# Shaping a nanobody against a replication termination protein

The target is a replication termination protein from Paenibacillus, possibly just one domain of it. The site is a mostly helical surface where hydrophobic side chains lie among charged ones.

Target sequence: MAFLIGQRPFIKLYILHILDQRQSYGLEMISEVKRYLKEEGYTPPQSEIYRGLNELVTAGIIETTHRIKKDHNGSTGDFQEIILYKYTIDGRQKAEMFKREVKLELDRCIGMLKQARKDNFK

Starting nanobody: QVQLQESGGGLVQAGGSLRLSCAASGNIRGIKYMGWYRQAPGKEREFVAGIYGDITFYADSVKGRFTISRDNAKNTVYLQMNSLKPEDTAVYYCAAGKGFTTKPYWGQGTQVTVSS

Structure prediction before any mutation:
């Protein structure tokens, strides 16, 4: 039995928070996820963020599309394929299932920590 | 190493009922999610119902007709299927994992056939 909730559910929760605002590509999401968690003293590795993305894709919550992006200097022969993430057609409803799951675990952890403070400190 | 064993499938007339069971064994520590998925011929596997702790989830197509429940002492999840329709015909798979979005362990599947 895990003592506290793992970091991956937090990462996935904030990935979905970002996607609630707009479609986003992986590099932007890495920056935003790190920003949300930095105030709590945690900087997730990039690999953990991509694992969270892949889990959400496999669960059918989000999907990838490919975008062709022209060079910033306007060169027509140079383009870069960028992977964009967005909700699937059912994705927001499936995300609610995940969010209720995470809330249950967060509430358990909060209760446990509050009880420890109550029992051991004034 | 989790093993899942489904049972309870079969042939039933439309309007009838079936109860599926899925028993989990092996290293089941940390398994908090169990669920049912189904796959009809030529279609993708789809979510049917899931349970995480005391929270239950249902696909819209089965709400009000199917009920998921769990016996923690037996590490077994059940799917009570009432008011069955021909479109419920599929192979039903049990899944188990740490959560809904984590990679699940899968059972071998059990056939449910609903005839007119």
């Amino acid at each position: 039995m895990a003592f506290l909730i793992g970091q991956r559910p937090f990462i996935k929760l904030y990935i979905l928070h970002i996607l609630d605002q707009r479609q986003s590509y992986g590099l932007e999401m890495i920056s935003e996820v790190k920003r949300y968690l930095k105030e709590e003293g945690y900087t997730p590795p990039q690999s953990e963020i991509y694992r969270g993305l892949n889990e959400l894709v496999t669960a059918g919550i989000i999907e990838t599309t490919h975008r062709i992006k022209k060079d910033h200097n306007g060169s027509t022969g140079d383009f870069q394929e960028i992977i964009l993430y967005k909700y699937t057609i059912d994705g927001r409803q499936k995300a609610e299932m995940f969010k209720r799951e995470v809330k249950l675990e967060l509430d358990r952890c909060i209760g446990m920590l509050k009880q420890a403070r109550k029992d051991n400190f004034k | 190493q989790v093993q899942l064993q489904e049972s309870g499938g079969g042939l039933v007339q439309a309007g009838g009922s079936l109860r599926l069971s899925c028993a989990a064994s092996g290293n089941i520590r940390g398994i908090k999610y169990m669920g049912w998925y189904r796959q009809a011929p030529g279609k993708e596997r789809e979510f049917v119902a899931g349970i995480y702790g005391d929270i239950t989830f249902y696909a819209d197509s089965v709400k009000g007709r199917f009920t998921i429940s769990r016996d923690n002492a037996k590490n077994t999840v059940y799917l009570q299927m009432n008011s069955l329709k021909p479109e419920d015909t599929a192979v039903y798979y049990c899944a188990a994992g740490k959560g809904f979005t984590t990679k699940p362990y899968w059972g071998q599947g059990t056939q449910v056939t609903v005839s007119s």

Every structure and binding outcome described here is a computational prediction, with no measurement behind it. Numbering runs sequentially along each chain rather than by an antibody scheme. Target residues are labelled as such, and all others are the nanobody's.

In the starting model, K32 in CDR1 pairs with target E105, CDR2 lies along the target helix bearing M97, R100 and L104, and CDR3 reaches toward target K12 and F98. Each variant is built on, and compared with, the best design so far, called the template.

## 1. R29S + T102D

R29S + T102D gives a predicted gain. In CDR3, T102 only grazes target K12 and E55, whereas D102 forms a salt bridge with that lysine, despite the like-charged glutamate nearby. Position 29 in CDR1 makes no lasting contact either way. The bridge is a plausible cause, though neither substitution is tested alone. Both enter the template.

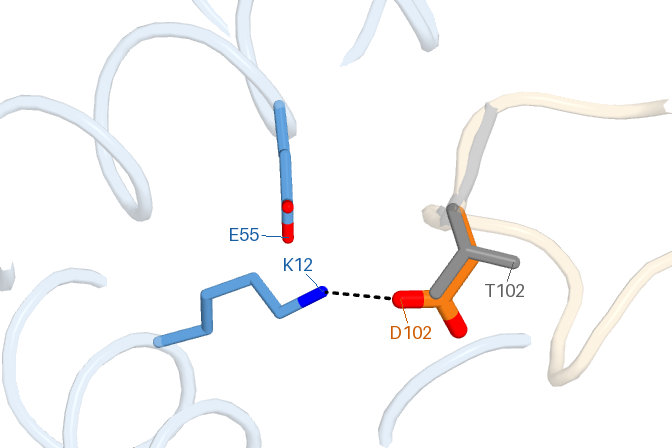
T102D beside target K12 and E55, with the old side chain gray, the new one orange and target residues blue. These views use one predicted model apiece and draw its polar contacts as dashes; some don't hold up in repeat predictions, and the text doesn't count them.

## 2. G99H + T101F

G99H + T101F is computed to be strongly unfavorable. In the template's CDR3, G99 brushes target E101, while T101 hydrogen-bonds to target K12 and rests against target L56, A59 and F98. The variant has no reliable binding pose. Phenylalanine cannot make threonine's hydrogen bond, but histidine may also contribute.

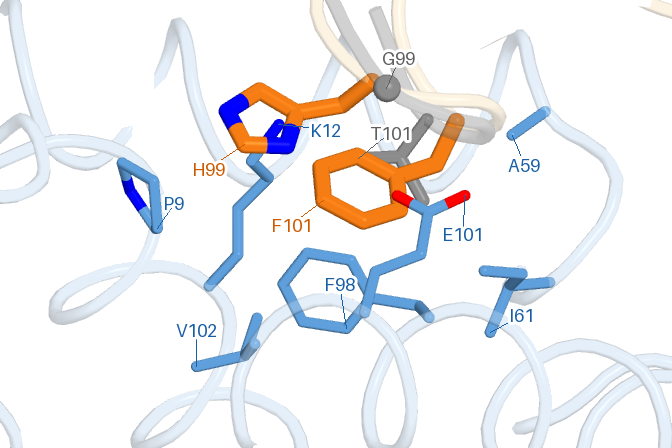
G99H + T101F overlaid on the template's pose, near target K12, F98 and E101.

## 3. Y52F + T101N

A large predicted loss follows Y52F + T101N. Y52 in CDR2 lies against target E101, L104 and E105, hydrogen-bonding to the last. Phenylalanine lacks the hydroxyl, and asparagine at 101 stays polar but gives up threonine's methyl group. Either could matter, and no convincing pose emerges.

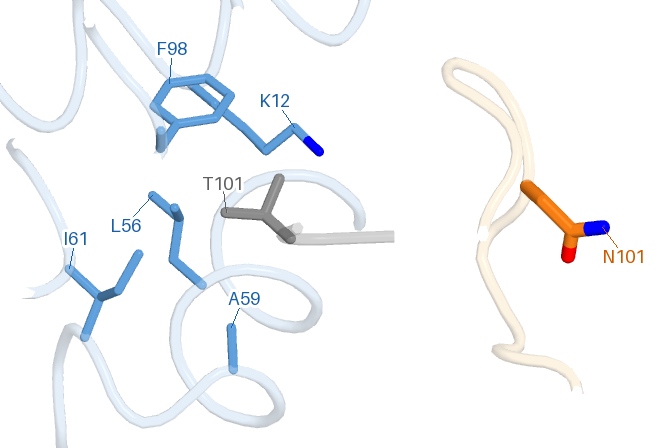
T101N overlaid on the template's pose, among target K12, L56, A59 and F98.

## 4. G99D

G99D alone is predicted to impair binding severely. Its placement is uncertain, but it adds a negative charge where glycine skims target E101, so repulsion is a reasonable inference.

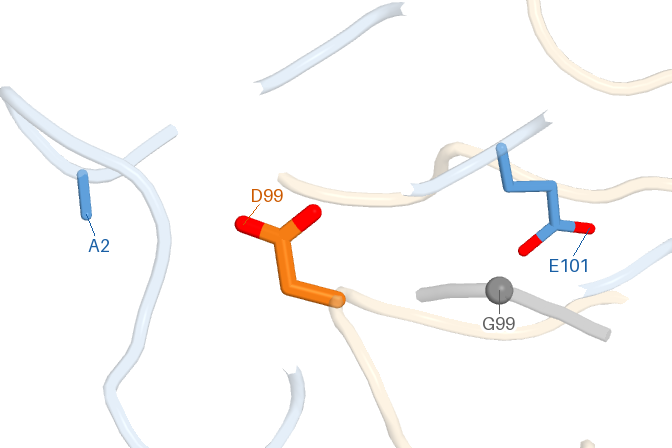
G99D overlaid on the template's pose, with target A2 and E101.

## 5. Y52N + T101L

Y52N + T101L brings a steep predicted loss. Asparagine lacks the ring that Y52 lays against the target helix, and leucine cannot hydrogen-bond to target K12. With no dependable pose, their effects cannot be separated.

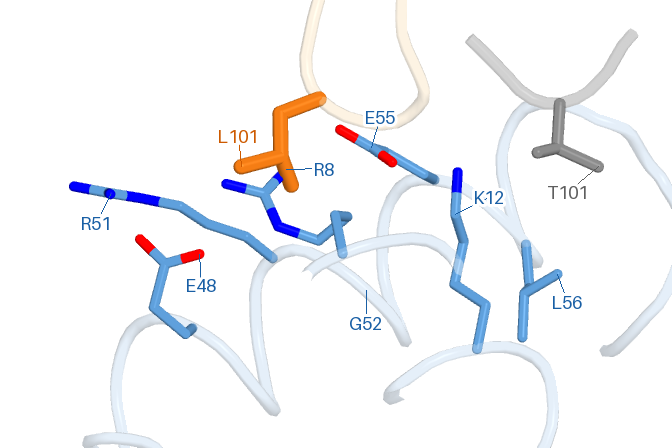
T101L overlaid on the template's pose, with target K12, E55 and L56.

## 6. F100Y + T101R

F100Y + T101R is computed to be highly unfavorable. F100 in CDR3 nestles against target K94 and M97, and its backbone hydrogen-bonds to target E101. The variant cannot be placed with confidence. Arginine may be too long for threonine's niche and repelled by target K12, or the added hydroxyl at 100 may fit poorly.

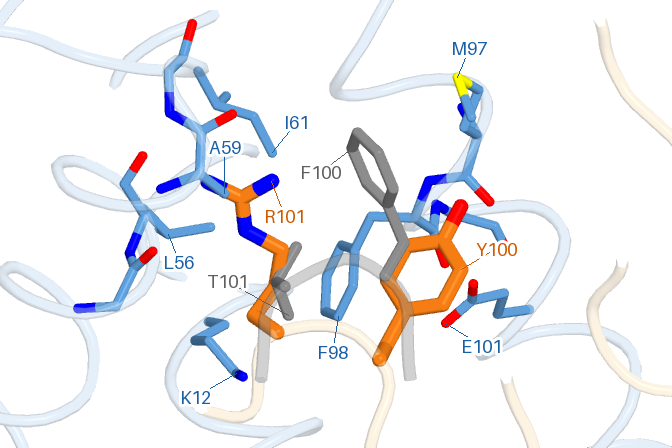
F100Y + T101R overlaid on the template's pose, near target K12, A59, M97 and F98.

## 7. Y33F + F57I

Y33F + F57I is predicted to impair binding. Y33 in CDR1 just reaches target E101, and F57 in CDR2 leans on target M97 and R100. The pose becomes uncertain, leaving open whether the missing hydroxyl or isoleucine's branched shape matters more.

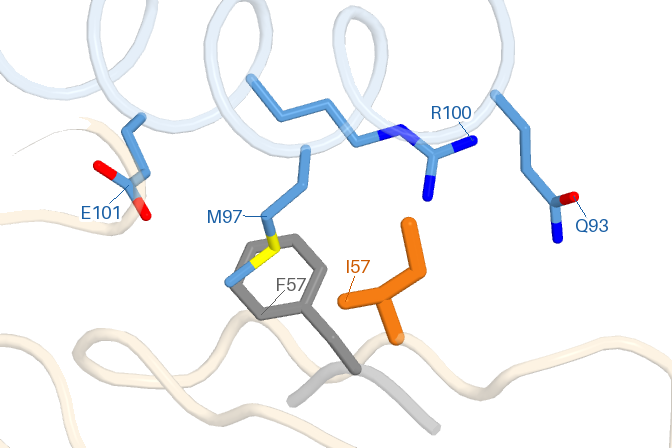
F57I with target Q93, M97, R100 and E101.

## 8. Y33R + Y52R

For Y33R + Y52R, the predicted loss is large. Arginines might seem suited to target E101 and E105, yet no trustworthy pose results. Charge may be a poor replacement for tyrosine's flat packing surface.

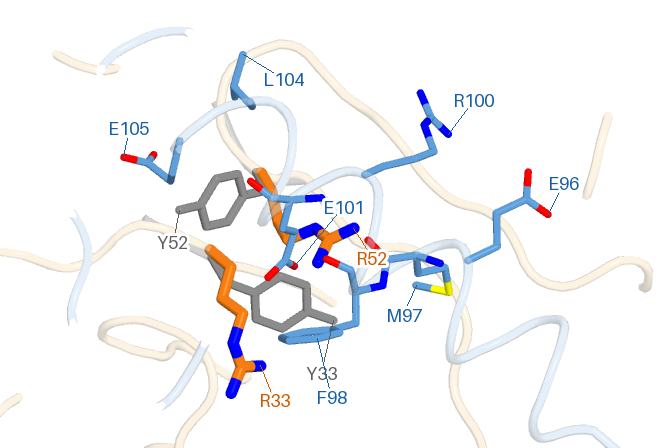
Y33R + Y52R overlaid on the template's pose, near target E101, L104 and E105.

## 9. Y33I + F57L

Y33I + F57L is predicted to impair binding sharply. Aliphatic side chains replace the rings near target E101 and M97, respectively. The model settles on no clear pose, so contacts cannot show which substitution is responsible.

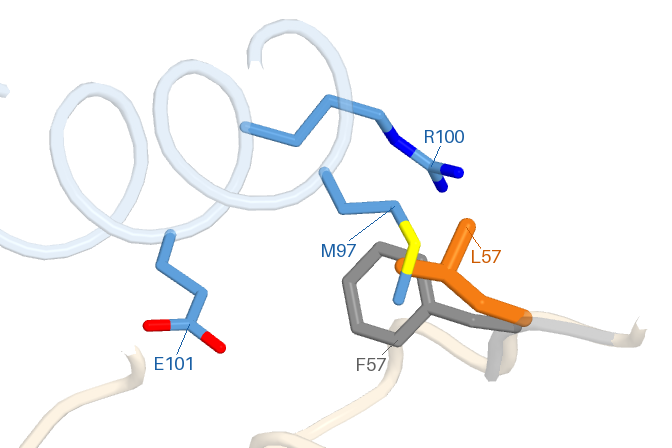
F57L overlaid on the template's pose, with target M97, R100 and E101.

## 10. F57L

F57L by itself is computed to be favorable. Leucine keeps phenylalanine's contact with target M97 but trades target R100 for Q93 and K94. Y33 and I55 now also meet that methionine, while framework F47 leaves it and I55 loses target L104.

The smaller hydrophobic side chain may let its neighbors close around the methionine. The previous loss therefore points to Y33I, alone or in combination. F57L joins the template.

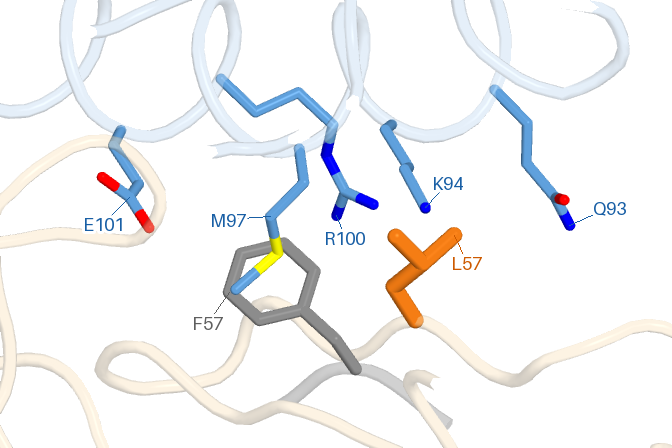
F57L beside target Q93, K94, M97 and R100.

## 11. L57Y + F100H

L57Y + F100H produces a large predicted loss. Both new side chains hydrogen-bond to target E101, and they also bond to the backbone of target M97 and K94, respectively. However, position 57 loses target Q93 and K94, position 100 loses target I61, and Y33 and I55 leave the methionine. The new polar bonds apparently do not make up for the altered packing.

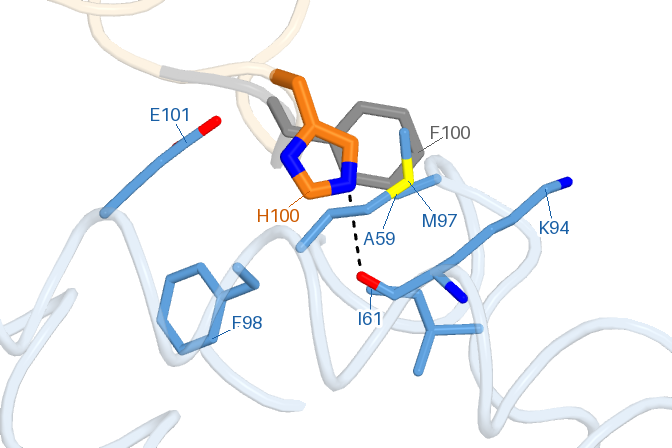
F100H among target I61, K94, M97, F98 and E101.

## 12. Y33F + T56S

Y33F + T56S is computed to be markedly unfavorable. F33 still rests on target M97, as tyrosine does. In CDR2, serine gives up threonine's faint contact with that methionine, and neighboring I55 loses it too. These modest shifts do not readily explain so large an effect.

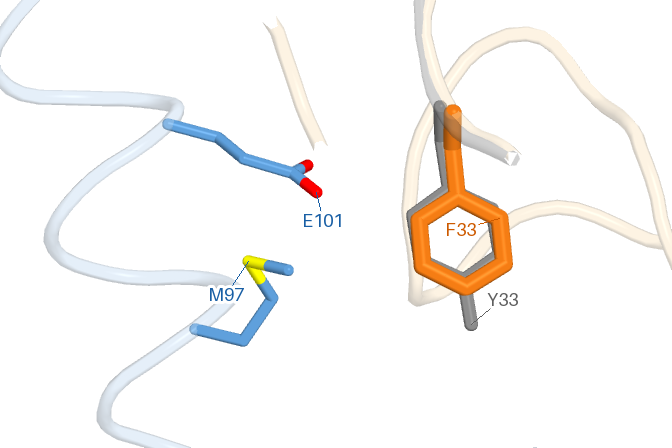
Y33F with target M97 and E101.

## 13. Y33L + I55F

A heavy predicted loss accompanies Y33L + I55F. In the template, both positions touch target M97, and I55 in CDR2 also meets target R100. Removing one ring and adding another may spoil their fit, though the pose is too uncertain to tell.

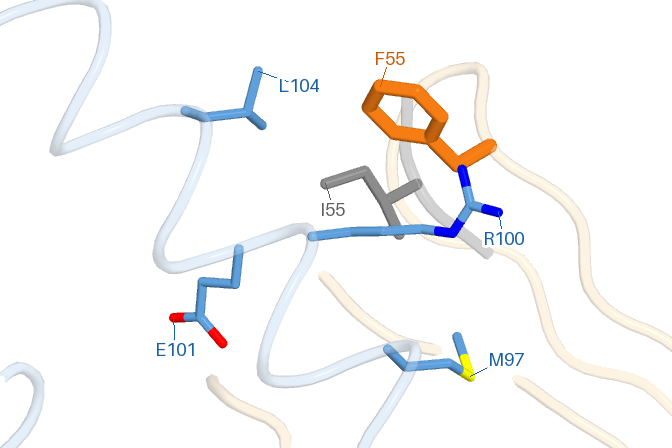
I55F near target M97, R100 and L104.

## 14. L57T

L57T is predicted to impair binding greatly. Threonine keeps target M97 and gains a hydrogen bond to target R100, but loses target Q93 and K94. I55 shifts from the methionine to target L104. Leucine's longer nonpolar reach seems worth more than the new bond.

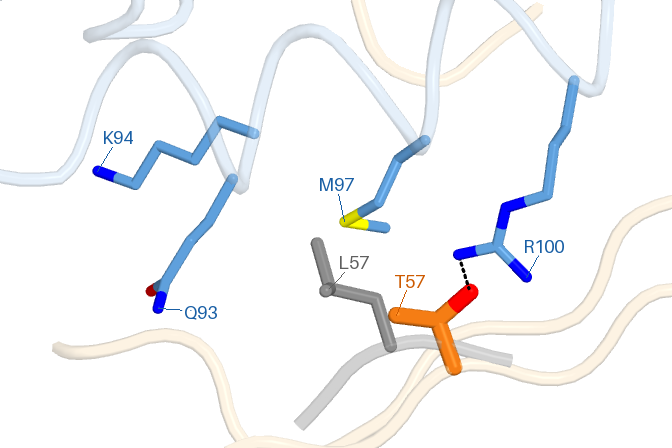
L57T with target Q93, K94, M97 and R100.

## 15. Y33H + T101L

Y33H + T101L is computed to be very unfavorable, and no credible pose is found. Histidine offers target M97 a smaller, more polar ring, while leucine again removes the hydroxyl that bonds to target K12. Either may be costly.

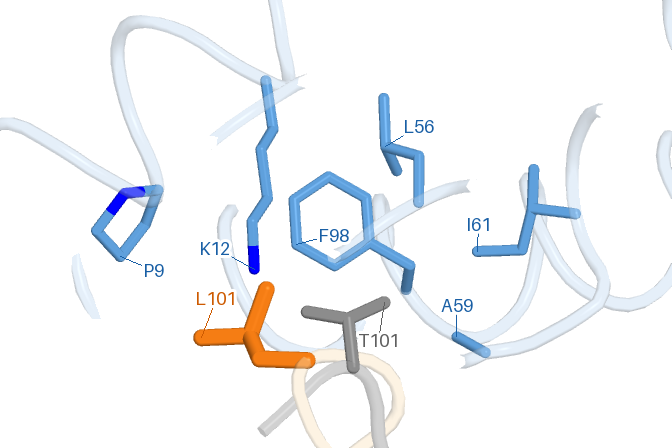
T101L among target K12, L56, A59 and F98.

## 16. K32Y + T56L

K32Y + T56L leads to a major predicted loss. Tyrosine cannot keep K32's salt bridge with target E105, and leucine adds bulk where T56 skirts target M97 and R100. The missing bridge is a plausible cause, but the substitutions are not separated and the pose is unresolved.

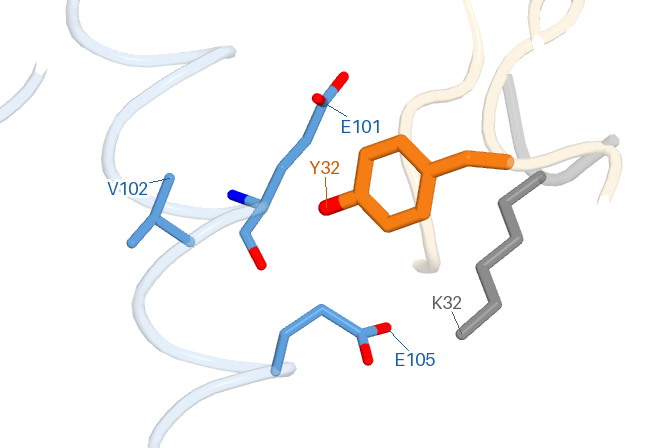
K32Y overlaid on the template's pose, with target E101, V102 and E105.

## 17. G99Y + K103V

G99Y + K103V is predicted to improve binding. Where glycine hardly reaches target E101, tyrosine spreads across target P9, F98, E101, V102 and E105. I55 regains target L104 and F100 picks up target A59, although D102 loses its salt bridge. Position 103, also in CDR3, has no persistent contact before or after.

The ring's broad packing is the likeliest explanation, but K103V may contribute. Both substitutions are kept.

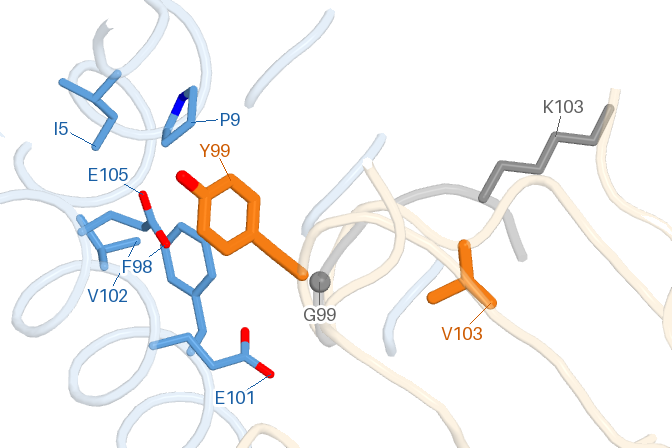
G99Y + K103V, with target P9, F98, E101, V102 and E105.

## What this target wants

The best design carries R29S + F57L + G99Y + T102D + K103V. It shows a large predicted gain over the start, with moderate confidence in the modelled interface.

Final nanobody: QVQLQESGGGLVQAGGSLRLSCAASGNISGIKYMGWYRQAPGKEREFVAGIYGDITLYADSVKGRFTISRDNAKNTVYLQMNSLKPEDTAVYYCAAGKYFTDVPYWGQGTQVTVSS

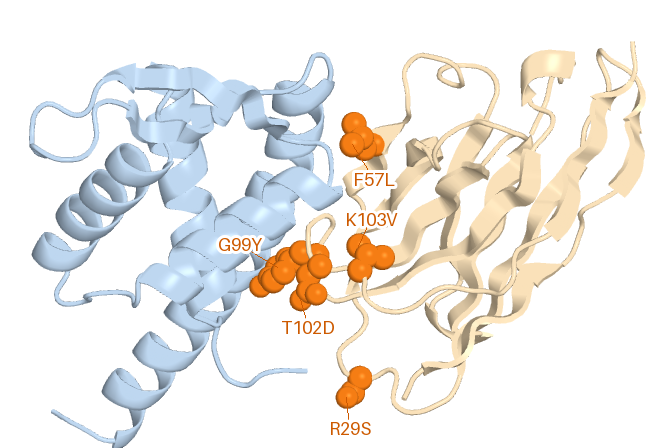
The final complex, with the target pale blue, the nanobody pale orange and side chains that differ from the start as orange spheres.

The predictions favor hydrophobic packing around target M97, supplied by Y33, I55, L57 and F100. Leucine is the best residue tried at 57. Tyrosine at 99 appears to suit the neighboring patch formed by target P9, F98 and V102.

They also favor keeping the polar anchors: positively charged K32 and the Y52 hydroxyl at target E105, and small, hydroxyl-bearing T101 at target K12. Every variant replacing Y33, Y52 or T101 is a predicted loss, though each carries a second substitution. Aspartate at 102 is less clearly needed, since its salt bridge is absent from the final model.

The computed results argue against aspartate at 99, near target E101, and against trading nonpolar packing at 57 or 100 for extra hydrogen bonds.